The surface this binder covers is a mostly helical patch on an anti-sigma factor antagonist from Desulfovibrionaceae, greasy in places, dotted with small hydroxyl side chains, and edged by charge. The binder is a 77-residue minibinder with three helices, the second and third of which lie against that patch. Everything said here about structure or binding is computed; none of it has been measured.

The target chain reads: MEKLTLTHVGNALMLRYVGEITLEITGDLKRRLDAELDGNSVGTVVIDLSDVTFMDSSGIGFLVSVNTRMRSAGRSFYLYRLSKPVEKTLGLVQLLQFFQILADETALAAVCA

The starting binder, which serves as the first template, reads: SSQFAKQIRNFFDYLEENEENFSIDEMQDAILELLKMAEELYKKMEENGEEDEEIEELAKEIRKFLAKLLEKLIEQQ

Structure prediction before any mutation:
Amino acid sequence: MEKLTLTHVGNALMLRYVGEITLEITGDLKRRLDAELDGNSVGTVVIDLSDVTFMDSSGIGFLVSVNTRMRSAGRSFYLYRLSKPVEKTLGLVQLLQFFQILADETALAAVCA
Amino acid sequence: SSQFAKQIRNFFDYLEENEENFSIDEMQDAILELLKMAEELYKKMEENGEEDEEIEELAKEIRKFLAKLLEKLIEQQ
Repeated sequence: MEKLTLTHVGNALMLRYVGEITLEITGDLKRRLDAELDGNSVGTVVIDLSDVTFMDSSGIGFLVSVNTRMRSAGRSFYLYRLSKPVEKTLGLVQLLQFFQILADETALAAVCA
Repeated sequence: SSQFAKQIRNFFDYLEENEENFSIDEMQDAILELLKMAEELYKKMEENGEEDEEIEELAKEIRKFLAKLLEKLIEQQ
């Protein structure tokens, strides 16, 4: 059962994860994402969090680290479709406004073109 | 005061003394540590309810430090 999907859409790399994002899997997420970014010319990363059932501080740290890497390279990073658990977790630490979150499929298509 | 609260306040002192000289990696490590502390405080709020003023104050201070470090990360891009 594949919990992690990495898909290239135009200039964007889409990451989708199903389940819990905690310390035990954030290392693997980072390693697999870094491999795609090192091997390809990617201008935008989008992370689909609609099927993430739980996220702790390690998961948030992962999101912050990816945002930092992309912005420091002059590239773009977005979140797309926050599940209720993810929205609650980011809200508790007041990070909902820190990330650029795509509101709908139209916004998603625009950044993937 | 509790030992956890002292640990958090000592970390605030460390940040105030050192954050101006943090590398990107050090800022990310500090952010992760603040996130871990916030997670533990929210667990304690659930156990004791929202009536513990010290826990609420610490959570607010953690969020202020998080915002400051995140702004610094953006500025260094």

On the target, Ser57, Ile60, Val64, Ser65, Thr68 and Arg71 lie along helical surface, with Asp56 in a loop at one edge. Val93, Leu95 and Phe98 add a second nonpolar strip, next to Gln94 in a loop. In the starting model, Leu35 on binder helix 2 packs against Ser57, Ile60 and Val93. On the same helix, Glu39 hydrogen-bonds to Ser57 despite having the like charge of Asp56 close by, and Tyr42 packs on Leu92 and hydrogen-bonds to its backbone. From helix 3, Arg63 reaches Val93 and Gln94, Leu70 sits among Val64, Leu95 and Phe98, Leu73 meets Thr68, and Ile74 meets Phe98. Gln77, at the binder's end, lies against Arg71 and Ser72 and hydrogen-bonds to the backbone of Ser72.

The first mutant carries Arg63 to Thr. Arg63 sits on helix 3, where its long side chain lies against the target's Val93 and Gln94. Predicted binding is reduced, and the template stays as it is. The model gives no dependable placement for the mutant, so no new contacts can be read. A likely reason is size: threonine is much shorter than arginine and offers less to cover these two residues.

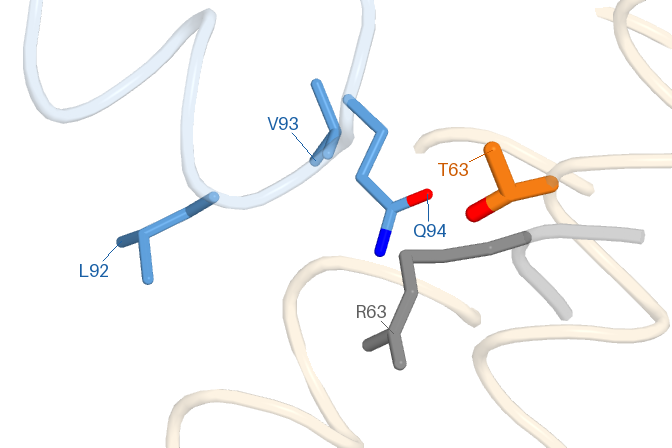
Arg63 to Thr, with the old side chain in gray, the new one in orange and the target's Leu92, Val93 and Gln94 in blue. Dashes in these pictures mark polar contacts in a single prediction; the text counts only contacts that most of the models share.

The same arginine is next replaced by a polar, uncharged side chain, Arg63 to Asn, with the same contacts to Val93 and Gln94 at stake. The predicted effect is negative, and the template is kept. Again the pose is too uncertain to show what Asn63 touches. Asparagine, like threonine, is short and lacks arginine's positive charge, which probably counts against it.

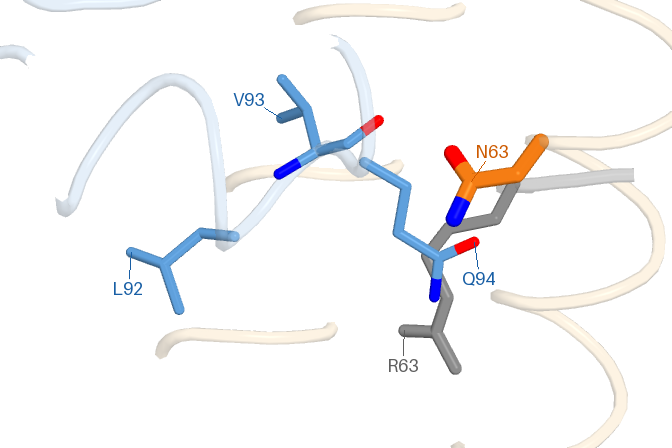
Arg63 to Asn, shown with the target's Leu92, Val93 and Gln94.

Attention moves to helix 2 with Lys36 to Phe. Lys36 is at the margin of the interface, making only a marginal contact with the target's Ser57. Predicted binding is weaker, so lysine remains. The mutant's interface is not modelled with confidence, and any new contact is unknown. One plausible inference is that a large nonpolar ring is poorly suited to a margin where the nearest target side chain is a small, polar serine.

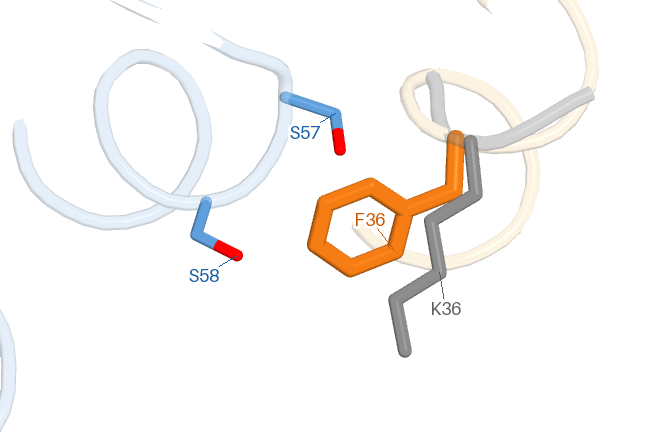
Lys36 to Phe, with the mutant laid onto the earlier design's pose beside the target's Ser57 and Ser58.

Arg63 to Gln tests a longer polar replacement at the helix 3 position that covers Val93 and Gln94. Predicted affinity decreases, and Arg63 stays in the template. Here too the modelled complex is not reliable enough to list contacts. Glutamine is longer than asparagine but still shorter than arginine, and it is uncharged, so the loss fits the idea that arginine's reach, its charge or both matter here.

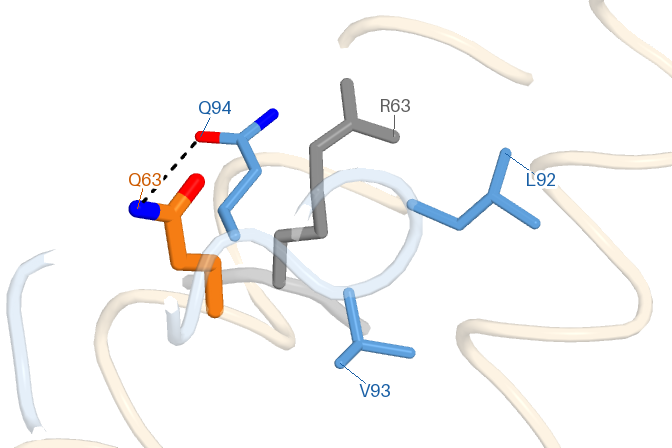
Arg63 to Gln, shown with the target's Leu92, Val93 and Gln94.

Lys36 to Leu puts an aliphatic side chain at the margin of helix 2, where lysine only grazes Ser57. Predicted binding is reduced, and the template does not change. The model leaves the position of Leu36 against the target unresolved. As with phenylalanine, the likely problem is a nonpolar side chain where the template has a charged one and the neighboring target residue is polar.

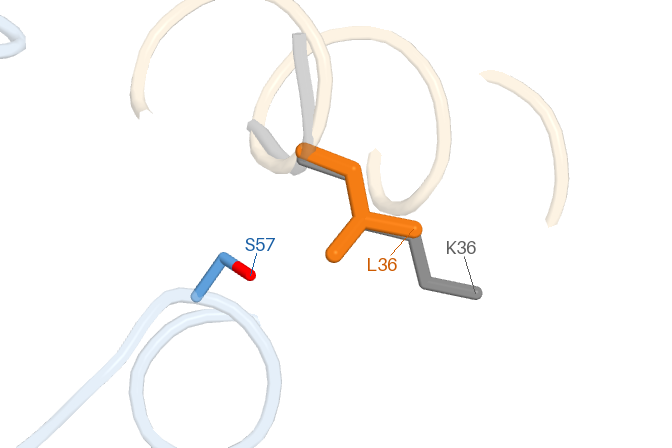
Lys36 to Leu, shown with the target's Ser57.

The next substitution, Ile74 to Glu, is near the end of helix 3. Ile74 packs on the target's Phe98, with the basic Arg71 in the same neighborhood. Predicted binding is greatly improved, and this mutant becomes the new template. Glu74 keeps the packing on Phe98 and adds a salt bridge with Arg71 and a hydrogen bond to Asn67. Elsewhere, Gln28 now packs on and hydrogen-bonds to Thr68, while Glu39 gains a hydrogen bond to the backbone of Ser57. The simplest inference is charge: an acidic side chain suits a site beside a target arginine.

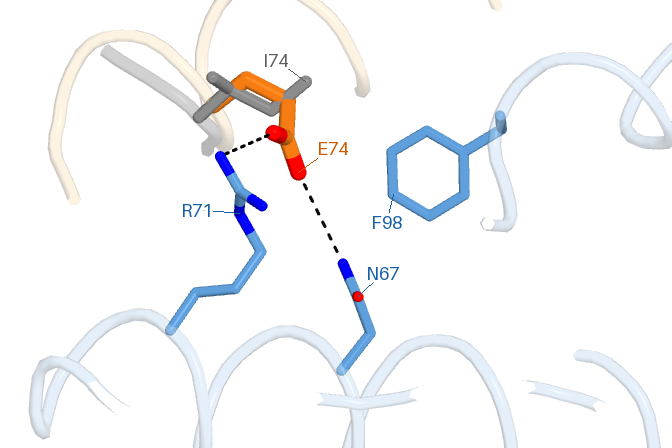
Ile74 to Glu, shown with the target's Asn67, Arg71 and Phe98.

With Glu74 in place, Ile31 to Val trims one carbon from a helix 2 side chain. Ile31 has no steady contact with the target in this template. Predicted binding is far weaker, and isoleucine is retained. Val31 is actually modelled packing on Val64, so the listed contacts do not explain the loss.

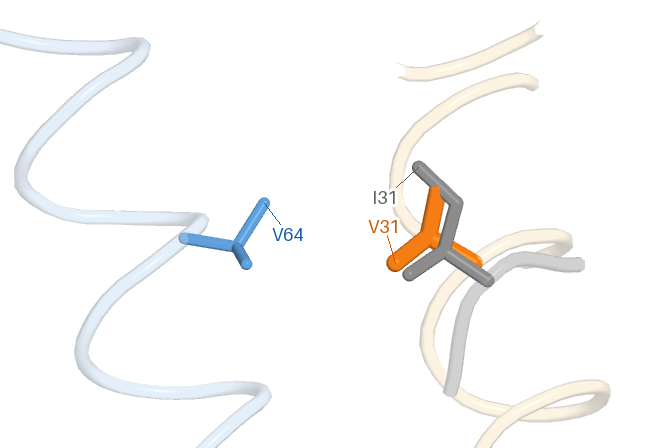
Ile31 to Val, shown with the target's Val64.

Glu40 to Lys reverses a charge on helix 2, at a position with no steady target contact. Predicted binding is essentially unchanged, and the template keeps Glu40. Lys40 makes no steady contact either. With no target residue close by, even a full change of charge probably has little to act on.

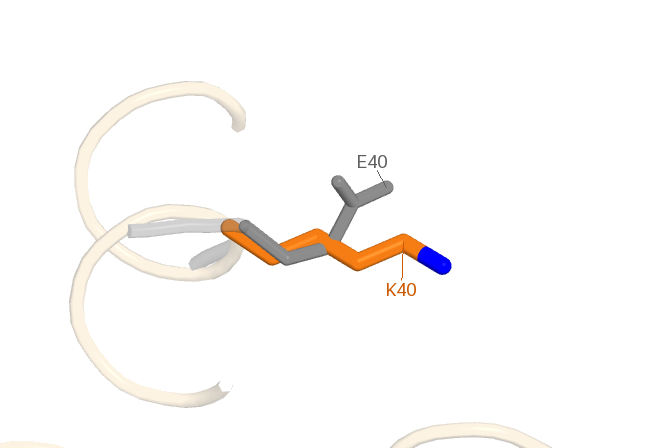
Glu40 to Lys, with no target residue close enough to be drawn.

Glu39 to Asn alters a busier part of helix 2. Glu39 hydrogen-bonds to both the side chain and the backbone of the target's Ser57, while its negative charge sits close to that of Asp56. Predicted affinity decreases sharply, and the glutamate stays. No trustworthy contacts emerge for Asn39. Removing the negative charge might have been expected to ease the strain with Asp56, but asparagine is also shorter, and the serine interactions probably depend on what glutamate provides.

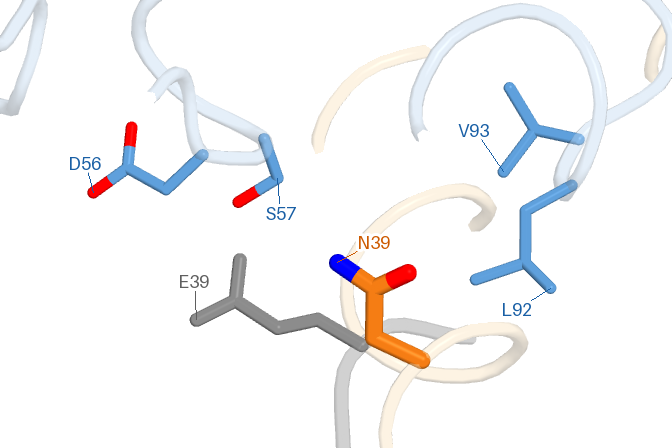
Glu39 to Asn, shown with the target's Asp56, Ser57, Leu92 and Val93.

Tyr42 to His exchanges one aromatic side chain for a smaller, more polar one. Tyr42, farther along helix 2, packs on the target's Leu92 and hydrogen-bonds to that residue's backbone. The predicted effect is strongly negative, and tyrosine is kept. His42 still packs on Leu92, but the hydrogen bond is gone. That loss, together with the smaller ring, is a reasonable explanation.

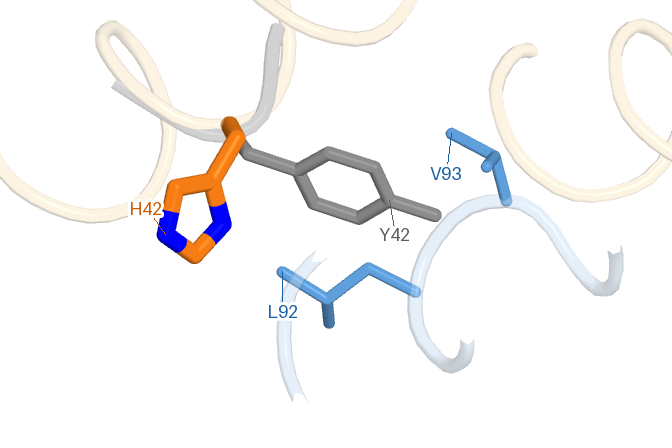
Tyr42 to His, shown with the target's Leu92 and Val93.

Glu39 to Ser returns to the residue that hydrogen-bonds to Ser57 beside Asp56, this time with a very small hydroxyl side chain. Predicted binding is much weaker, and the template is unaltered. The model offers no settled arrangement for Ser39. Serine can hydrogen-bond, but it is far shorter than glutamate and has no charge, so it probably cannot replace the interactions with Ser57.

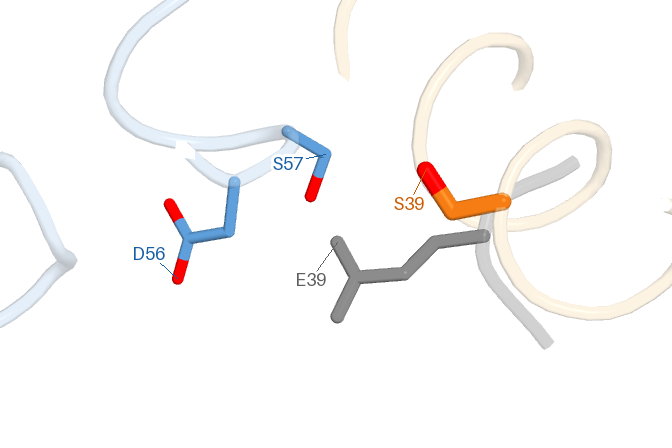
Glu39 to Ser, shown with the target's Asp56 and Ser57.

Glu39 to Gln is the closest comparison at this position: length and shape are nearly preserved, while the negative charge is removed. The same hydrogen bonds to Ser57 and the same nearby Asp56 are involved. Predicted binding is again greatly reduced, and Glu39 remains. The mutant's contacts cannot be read with confidence. Since glutamine almost matches glutamate in size, the result suggests that the charge itself is useful here, even with another acid nearby.

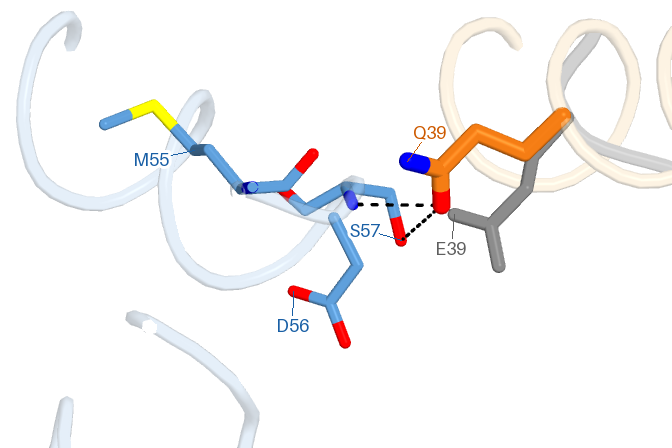
Glu39 to Gln, shown with the target's Met55, Asp56 and Ser57.

On helix 3, Leu70 to Ala cuts back a side chain that packs on the target's Val64, Leu95 and Phe98. Predicted binding falls by a large margin, and leucine is kept. Ala70 touches only Phe98. Leu66 picks up packing on Val93, while Glu74 loses its hydrogen bond to Asn67. The likely cause is size, as alanine is too small to fill the space leucine occupies among three nonpolar residues.

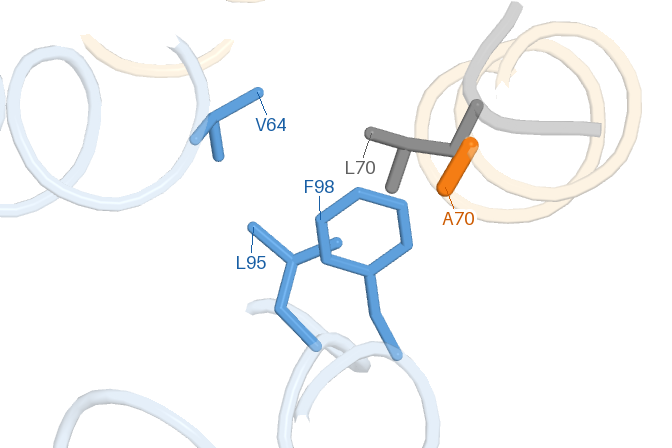
Leu70 to Ala, shown with the target's Val64, Leu95 and Phe98.

Gln28 to Glu adds a negative charge near the start of helix 2. In the template, Gln28 packs on and hydrogen-bonds to the target's Thr68. Predicted binding stays about the same, so glutamine is retained. Glu28 keeps the hydrogen bond to Thr68 and packs on Ser65 instead. The two side chains are similar in size and both can hydrogen-bond to a hydroxyl, which may be why the exchange is neutral.

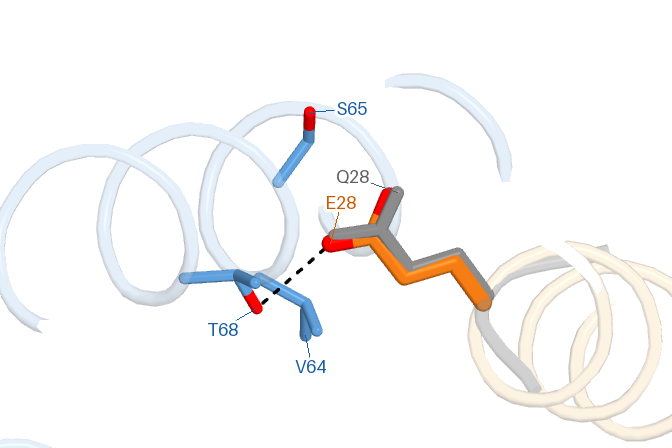
Gln28 to Glu, shown with the target's Val64, Ser65 and Thr68.

Lys36 to Gln takes a polar, uncharged side chain to the margin beside Ser57. Little changes in predicted affinity, and the template keeps lysine. Gln36 makes the same slight contact with Ser57, while Gln77 gains a hydrogen bond to the backbone of Ser72. This position apparently does not need lysine's charge, and a polar side chain is tolerated.

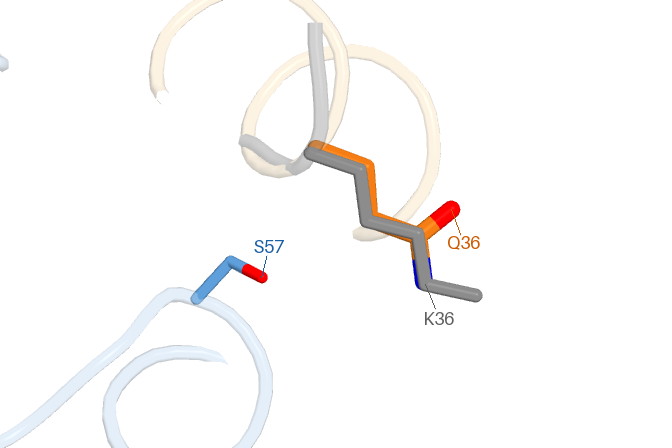
Lys36 to Gln, shown with the target's Ser57.

Gln28 to Leu swaps the polar side chain that meets Thr68 for a nonpolar one of similar size. Predicted binding is improved, and Leu28 joins Glu74 in the new template. Leu28 gives up the hydrogen bond to Thr68 and packs on Val64 and Ser65. Leu70 loses its contact with Val64, and Glu74 its hydrogen bond to Asn67. The gain probably reflects a nonpolar side chain meeting the nonpolar Val64.

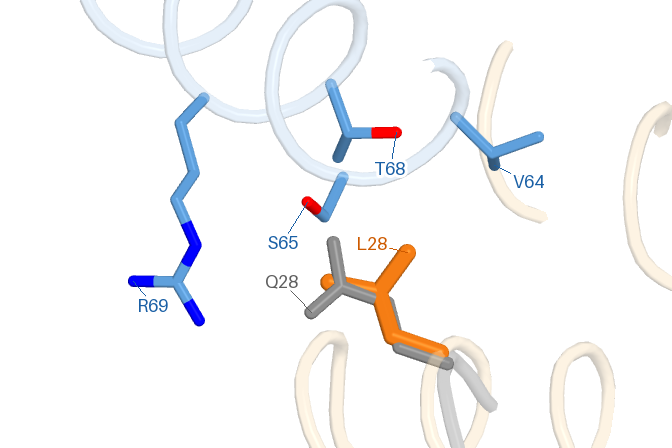
Gln28 to Leu, shown with the target's Val64, Ser65, Thr68 and Arg69.

Leu70 to Asn places a polar side chain in the nonpolar part of helix 3, where Leu70 now packs on the target's Leu95 and Phe98. Predicted binding is drastically reduced, and Leu70 stays. Asn70 still packs on Phe98 and gains a hydrogen bond to Arg71, but loses Leu95. Around it, Leu66 moves onto Leu95 and Phe98, and Arg63 gains a hydrogen bond to Gln94 but loses Val93. Leu35 also loses Ser57, and Glu74 loses Phe98. A polar group is probably a poor fit between nonpolar residues, and the new hydrogen bonds do not make up for it.

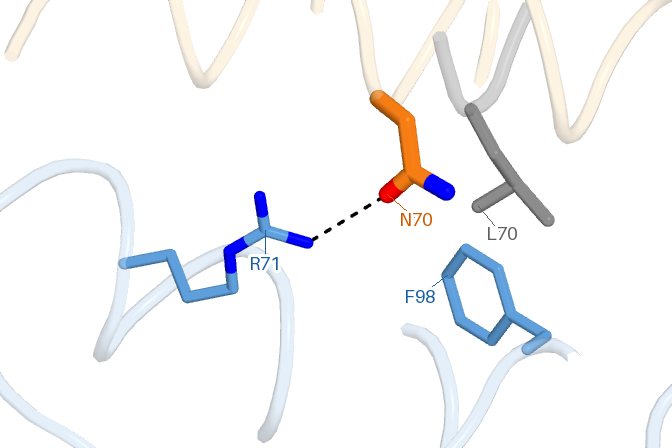
Leu70 to Asn, with the old binder laid onto the new pose beside the target's Arg71 and Phe98.

Lys72 to Leu changes a helix 3 residue that has no steady contact with the target. The predicted effect is close to nil, and lysine is kept. Leu72 remains without a steady contact, although neighboring Leu73 now packs on Thr68. A side chain that does not meet the target probably has little direct influence on binding.

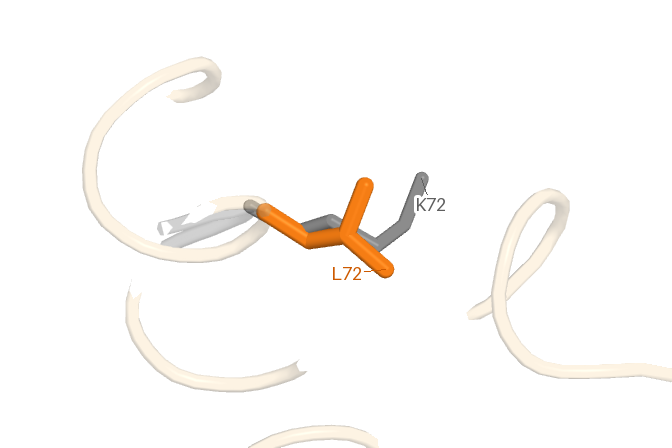
Lys72 to Leu, with no target residue close enough to be drawn.

Glu53 to Pro introduces a rigid residue near the beginning of helix 3, again away from any steady target contact. Predicted binding is unchanged within the model's resolution, and Glu53 remains. Pro53 touches nothing on the target, while Leu73 and Gln77 both pack on Thr68. Proline is generally better tolerated at the start of a helix than in its middle, which may be why the change does no predicted harm.

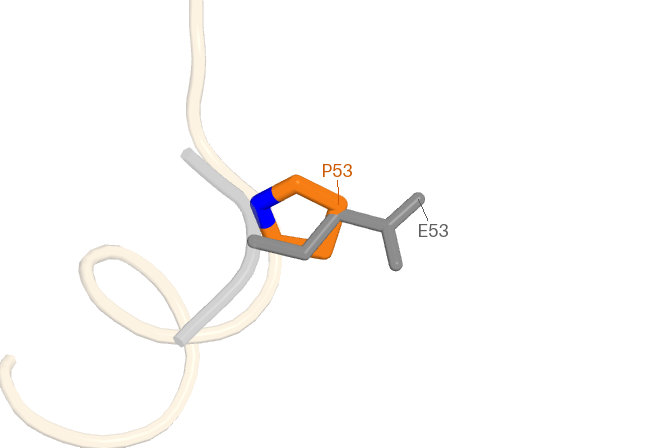
Glu53 to Pro, with no target residue close enough to be drawn.

The best design overall is therefore the starting binder with two substitutions, Ile74 to Glu and Gln28 to Leu. Its predicted binding is far stronger than that of the start, and its interface is modelled with confidence. Its sequence reads: SSQFAKQIRNFFDYLEENEENFSIDEMLDAILELLKMAEELYKKMEENGEEDEEIEELAKEIRKFLAKLLEKLEEQQ

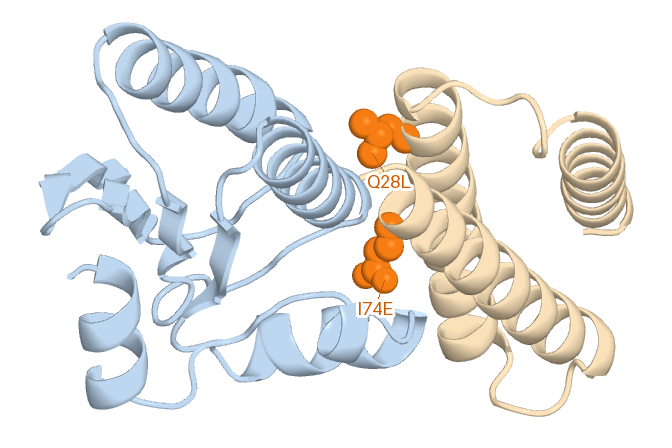
The whole final complex, with the target in pale blue, the binder in pale orange and the side chains that differ from the start as orange spheres.

What this target wants, as far as the predictions go, is a nonpolar core with a few well-placed polar and charged groups around it. On helix 2, position 28 favors leucine against Val64 and Ser65; glutamine and glutamate are usable there but predicted to be weaker. Position 31 favors isoleucine over valine, for reasons the contacts leave open. Leu35 packs on Ser57, Ile60 and Val93, though no substitution tests it. Position 39 favors glutamate: asparagine, serine and glutamine all cost a great deal, so an acid near Asp56 should not be neutralized merely because the charges are alike. Position 42 favors tyrosine, which pairs packing on Leu92 with a hydrogen bond to its backbone.

On helix 3, position 63 favors arginine against Val93 and Gln94 over three shorter, uncharged alternatives. Position 70 calls for a nonpolar side chain of leucine's size, since both a smaller and a polar replacement are strongly disfavored. Position 74 favors glutamate over isoleucine. The nearby Arg71 offers a sensible reason, but a doubt remains: in the final model only the packing of Glu74 on Phe98 is listed, not the salt bridge.

At the margin, position 36 accepts lysine or glutamine, whereas phenylalanine and leucine are disfavored, although those two were tried before Glu74 was in place. Positions 40, 53 and 72 have no steady target contact and tolerate the single changes tried, which makes them unpromising places to look for large gains. The predictions thus favor keeping the nonpolar contacts full, preserving Glu39 and Tyr42, matching charge near Arg71, and avoiding exposed greasy side chains beside Ser57.